# Swapping residues in a minibinder against a salmonid LRRCT protein

The target is an LRRCT domain-containing protein from Salmoninae, possibly a single domain of it.

Target sequence: MTDMTRGTDDVLIFTQNQFSSLTWSSYSHFPELYEIDLSHNTIPEVPLSPGPILPTLGVLRLVGNRIRTLPPHSFRATPGLLELYLDQNILETLDDLSFSGLRLLQILELSQNRISVLPPLMFRSLPAIETLVLEQNHIRTMPDQWFSAKPEVPYTYLSQNPWACFCKVHSLV

Starting binder: MARIDLSDPRMRAFIAGLTHLLAEQNRDSANFRVIRPDRDGRIREYEIEVYREDGELRPRNADDRR

All structures and binding outcomes here are predicted from computer models of the complex, not measured.

## 1. V34→Y

Q: How does V34→Y alter the way the binder recognises the target?

A: Predicted recognition worsens. V34, in the binder's first strand, only grazes target V11 and L12. Tyrosine lies against target D10 and hydrogen-bonds to it, while binder R36 loses its salt bridge to that same aspartate. Other contacts shift too, with binder P37 leaving target T8. The bulky ring may be displacing a more useful charge pair, so the starting design remains the current lead.

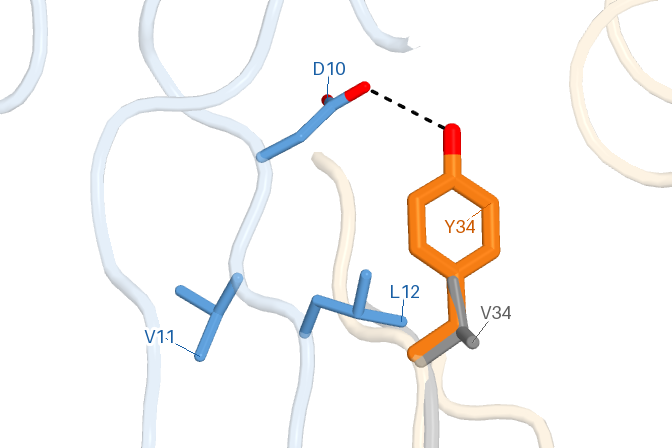
V34→Y beside target D10, V11 and L12, with the old side chain gray, the new one orange and target residues blue. Each close-up shows one of several predicted models, with close polar atoms joined by dashes; the discussion ignores those that don't recur across predictions.

## 2. R44→Q + D64→V

Q: Does R44→Q + D64→V help, hurt or make no difference?

A: The pair is predicted to be neutral. Binder position 44 is in the second strand and 64 is in a loop near the C-terminus. Neither engages the target before or after, which probably explains why removing their charges matters so little. Neither swap is kept.

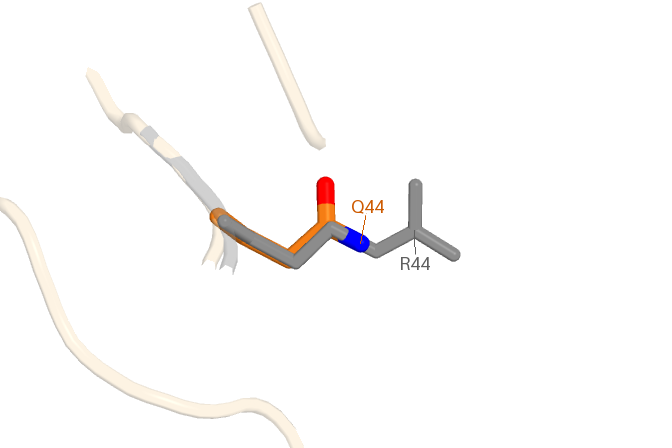
R44→Q, with no target residue near enough to draw.

## 3. L21→I

Q: How does L21→I compare with the current lead?

A: It probably matches the lead in predicted binding. L21, in the binder's helix, rests against target Y27. Isoleucine also reaches target F14, F19 and F30, an aromatic patch suited to a hydrophobic side chain. Meanwhile target L12 exchanges binder L18 and F32 for binder F14 and V34. The wider reach brings no net gain, and the swap is set aside.

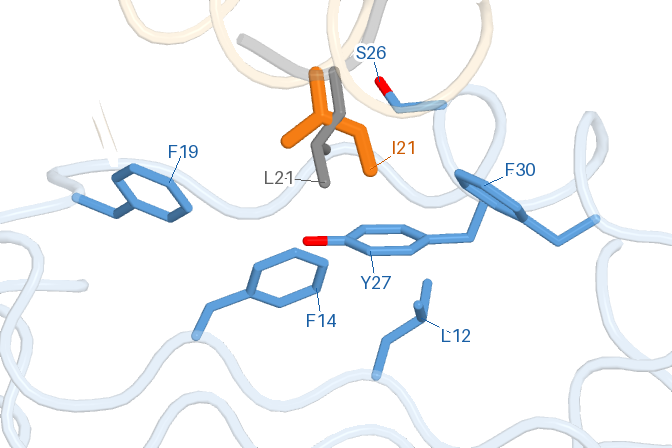
L21→I among target L12, F14, F19, S26, Y27 and F30.

## 4. A23→R

Q: What is the expected effect of A23→R on binding?

A: None. Although position 23 is in the binder's helix, neither alanine nor the long, charged arginine finds a lasting partner on the target. The lead is unchanged.

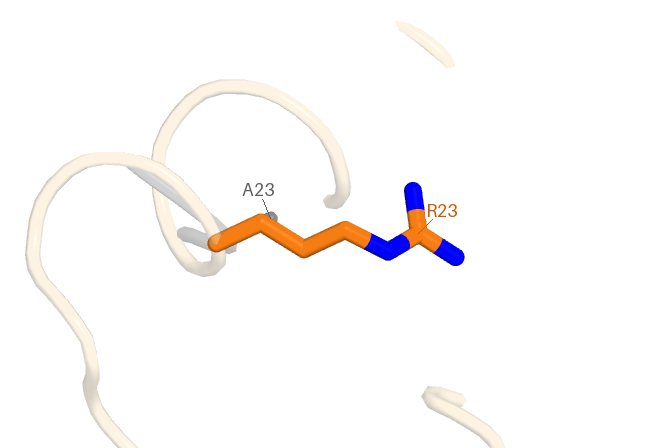
A23→R, with no target residue within drawing range.

## 5. F14→L

Q: What does F14→L in the binder do to recognition?

A: Predicted recognition stays about the same. Both side chains lean from the helix onto target F30, suggesting that this contact needs a hydrophobic group but not a ring. Binder R10 gains a salt bridge to target E32, and the packing around target L12 is reshuffled, without an overall benefit. The swap is not adopted.

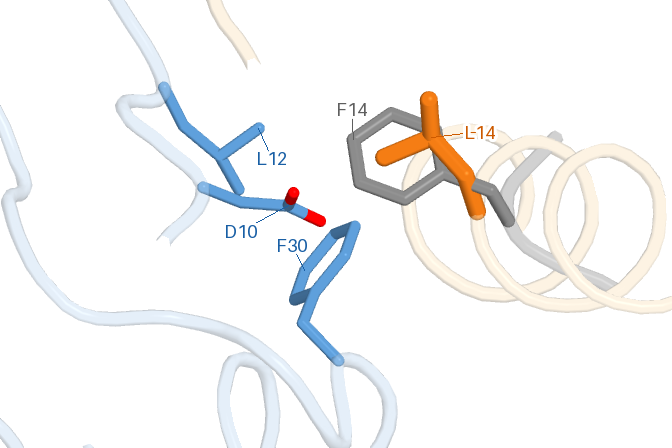
Binder F14→L near target D10, L12 and F30.

## 6. I35→G

Q: Is I35→G helpful, harmful or neutral?

A: It is predicted to hurt badly. I35, in the binder's first strand, pairs backbone to backbone with target V11 and lays its side chain against that valine. Glycine keeps the hydrogen bonding but has no side chain to offer. Packing also disappears between binder L18 and target L12, and between binder R36 and target D10. Branched residues favor strands, whereas flexible glycine may loosen this whole stretch. I35 stays.

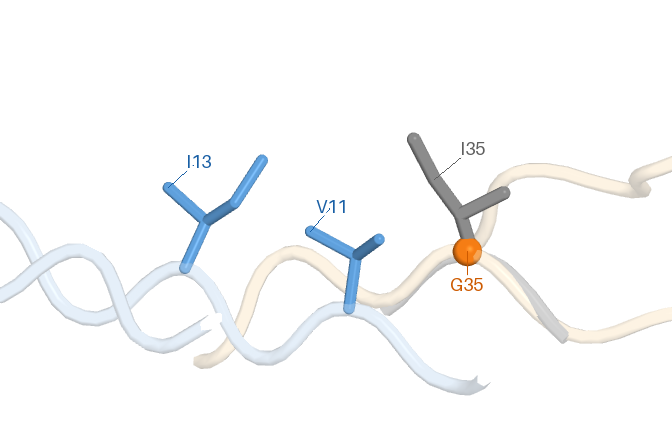
I35→G next to target V11 and I13.

## 7. L22→T

Q: How does L22→T fare against the current lead?

A: It probably outperforms the lead in predicted binding. L22, in the binder's helix, just brushes target F19, and the smaller, polar threonine makes no lasting contact. New hydrogen bonds appear elsewhere, from binder H20 to target S26 and from binder R27 to target Q18. Any benefit therefore seems indirect, perhaps because the helix and the following loop settle differently. This variant becomes the current lead.

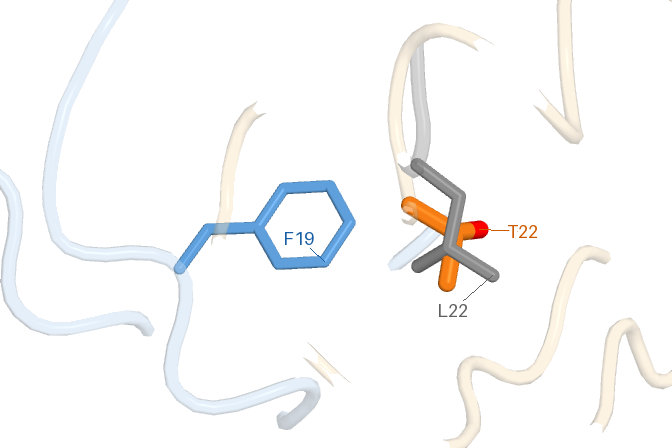
L22→T with target F19.

## 8. L21→I

Q: What is the modelled binding consequence of L21→I now that T22 is present?

A: None. In this lead, binder L21 already touches target Y27 and F30, and isoleucine adds target F19. Target L12 gains binder F14 as a neighbor and loses binder F32. The two similarly sized side chains again look interchangeable, and L21 is retained.

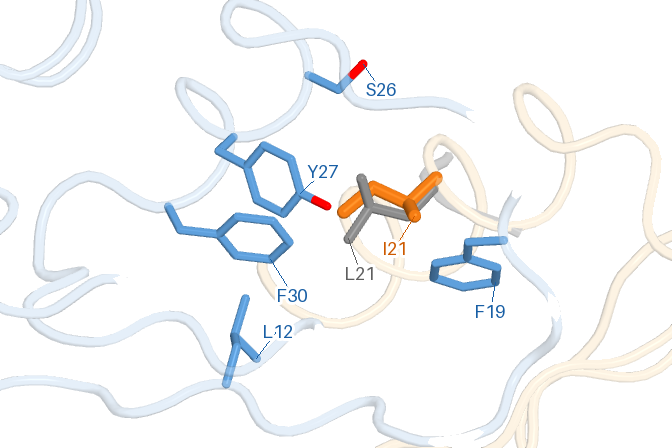
L21→I with target L12, F19, S26, Y27 and F30.

## 9. A30→G + I35→V

Q: How does A30→G + I35→V change recognition of the target?

A: Recognition is predicted to worsen. Both swaps lie in the binder's first strand. A30 sets its methyl group against target F19, whereas glycine only skims target N17. V35 preserves both the backbone pairing and the side-chain contact with target V11. Binder H20 also moves its hydrogen bond from target S26 to H29. The lost methyl is a plausible cause, but neither swap is tested alone. Both are dropped.

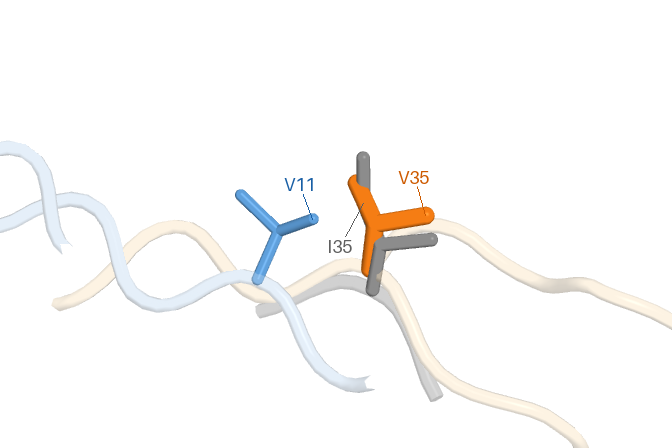
I35→V alongside target V11.

## 10. E24→S

Q: Does E24→S help, hurt or leave binding as it is?

A: The prediction is that it hurts. From the binder's helix, E24 hydrogen-bonds to the target's hydroxyl-bearing T23 and S26. The shorter serine reaches only S26, and binder H20 loses both its bond and its packing there. Glutamate's length and carboxylate seem to hold this polar cluster together, so E24 is kept.

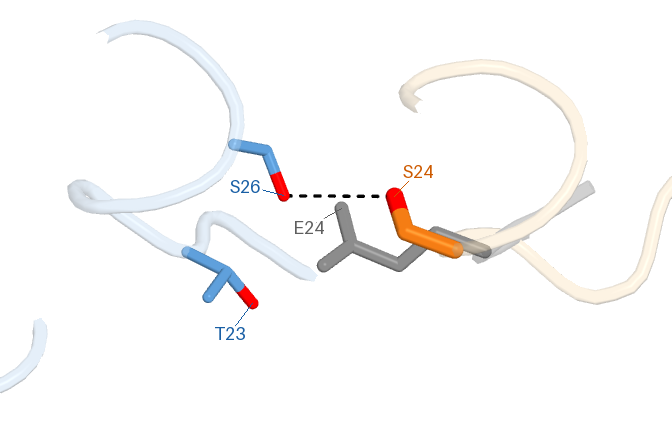
E24→S facing target T23 and S26.

## 11. D64→V

Q: How does D64→V alone measure up to the current lead?

A: Its predicted binding is probably on a par. This loop position in the binder stays clear of the target whether it is acidic or hydrophobic, in keeping with step 2. The lead carries on with D64.

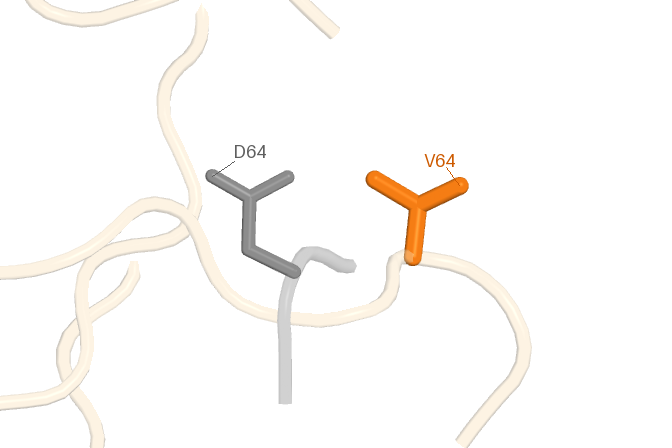
D64→V, with the old binder laid onto the new pose and no target residue close enough to show.

## 12. L21→F + R36→M

Q: In brief, what is the expected consequence of L21→F + R36→M for binding?

A: A steep decline. In the binder's helix, F21 keeps target Y27 and picks up F19 and S26, but gives up F30. In the strand, uncharged M36 cannot make arginine's salt bridge and hardly meets target D10. Binder R10 forms a bridge to that aspartate instead, without rescuing the design. An ill-fitting ring, the lost charge or both could be responsible. Neither swap goes forward.

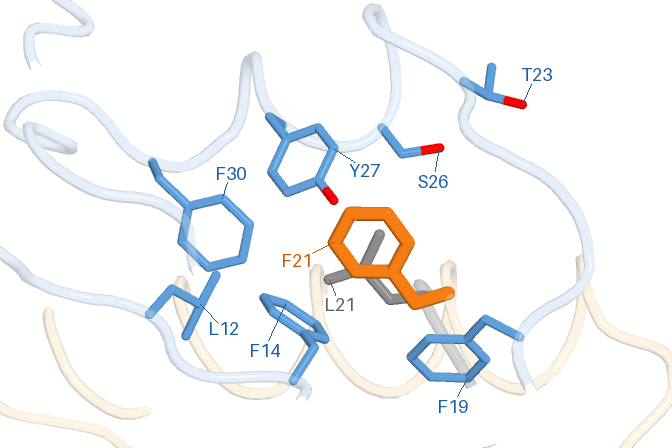
L21→F amid target L12, F14, F19, T23, S26, Y27 and F30.

## 13. F14→L + L21→I

Q: How does F14→L + L21→I alter the binder's recognition of the target?

A: Predicted recognition improves. Binder L14 keeps the contact with target F30, while I21 extends leucine's hold on target Y27 and F30 to F14 and F19. Binder V34 takes over target L12 from L18 and F32, and binder I35 loses its side-chain contact with target V11.

Each swap was neutral alone, so the two may fit the aromatic patch better together. However, F14→L is never tested alone with T22, which leaves the credit uncertain. Both join the current lead.

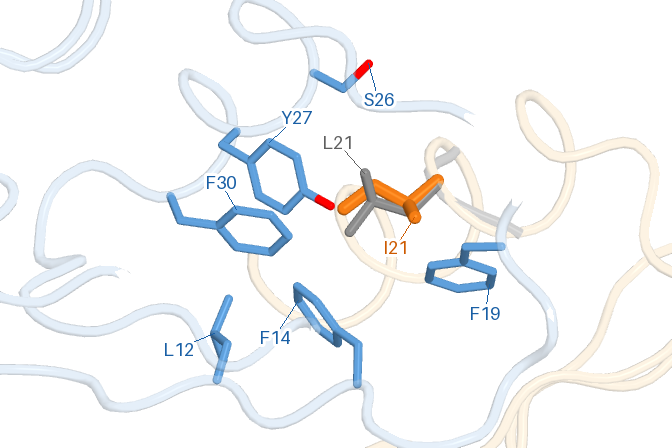
L21→I surrounded by target L12, F14, F19, S26, Y27 and F30.

## 14. R36→N

Q: Is R36→N a help, a hindrance or neutral?

A: It is a predicted hindrance. Asparagine still lies against target D10 from the binder's strand, but its neutral amide cannot form the salt bridge. With no other contact changing, the missing charge pair is the likely reason. It also went missing in steps 1 and 12. R36 stays.

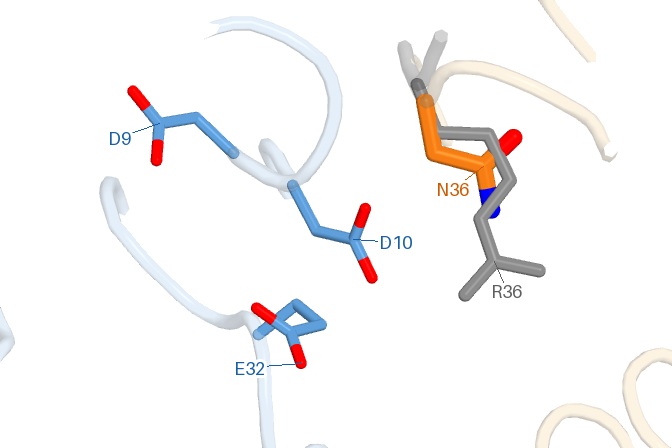
R36→N near target D9, D10 and E32.

## 15. R44→Q

Q: How does R44→Q alone compare with the current lead?

A: It probably matches it in modelled binding. Neither residue reaches the target from the binder's second strand. Unlike R36, this arginine has no target partner to lose. The lead is left as it is.

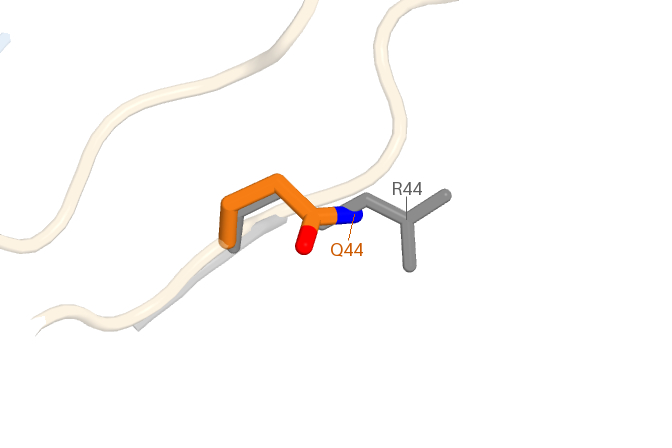
R44→Q, with no target residue nearby to display.

## 16. F32→I

Q: What is the predicted binding consequence of F32→I?

A: Improvement. F32, in the binder's first strand, touches target F14 and F19. Isoleucine keeps only F14, while binder R27 now nestles against target Q18. The contacts alone do not explain the gain, though a compact, branched side chain may suit the strand and crowd the aromatic patch less. The swap enters the current lead.

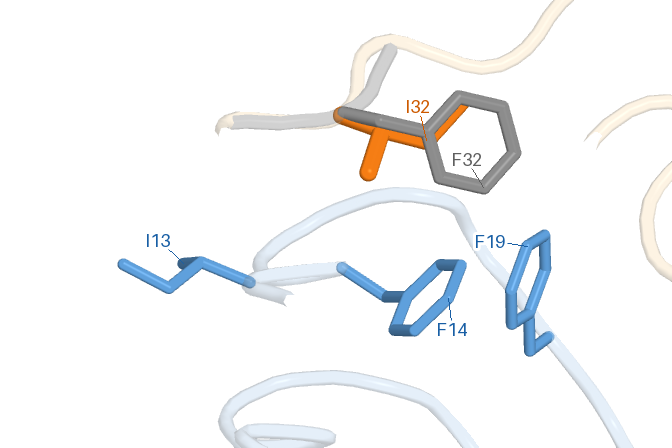
F32→I beside target I13, F14 and F19.

## 17. I21→M

Q: What does I21→M do to recognition of the target?

A: Recognition is predicted to be essentially unchanged. The flexible methionine still reaches from the binder's helix to target F14, Y27 and F30 but lets go of F19, and binder H20 stops resting against target S26. The patch appears to tolerate several hydrophobic shapes of this size. I21 remains.

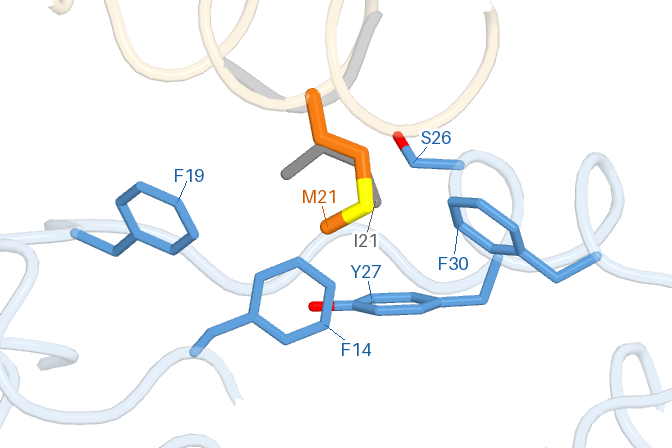
I21→M with target F14, F19, S26, Y27 and F30.

## What the predictions favor

The best design comes from step 16 and carries F14→L + L21→I + L22→T + F32→I. Its predicted binding is far better than the starting design's, and its interface is modelled with confidence.

Final binder: MARIDLSDPRMRALIAGLTHITAEQNRDSANIRVIRPDRDGRIREYEIEVYREDGELRPRNADDRR

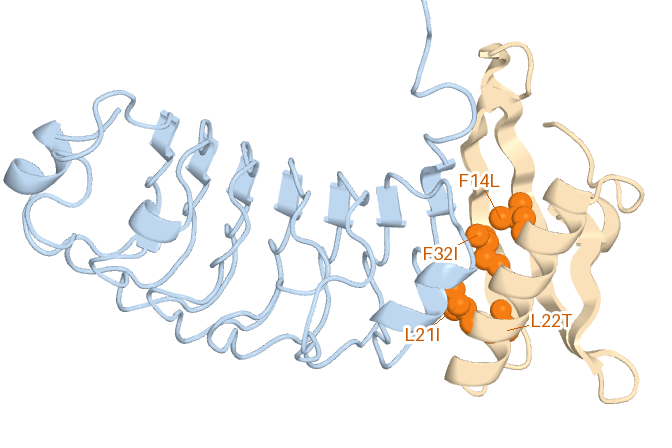
The whole final complex, with the target pale blue, the binder pale orange and side chains that differ from the start as orange spheres.

The predictions favor medium-sized, nonaromatic hydrophobic residues against the target's F14, F19, Y27 and F30. Binder L14, L18, I21 and I32 supply these, with A30 also against F19. Leucine and methionine are tolerated at 21, and threonine is preferred to leucine at the edge, position 22.

The binder's first strand pairs through the backbones of N31, R33 and I35 with target N17, I13 and V11. Here the models favor valine at 34, against target L12, and a branched residue at 35. They also favor arginine at 36 to bridge to target D10, and glutamate at 24 to reach target T23 and S26. Binder R10, H20, Q25 and R27 add further target contacts, though none is swapped directly.

The predictions argue most strongly against glycine at 35 and the pairing of F21 with M36. They also disfavor tyrosine at 34, serine at 24, asparagine at 36, and G30 together with V35. The swaps tried at binder positions 23, 44 and 64, which make no lasting contact with the target, offer no expected gain.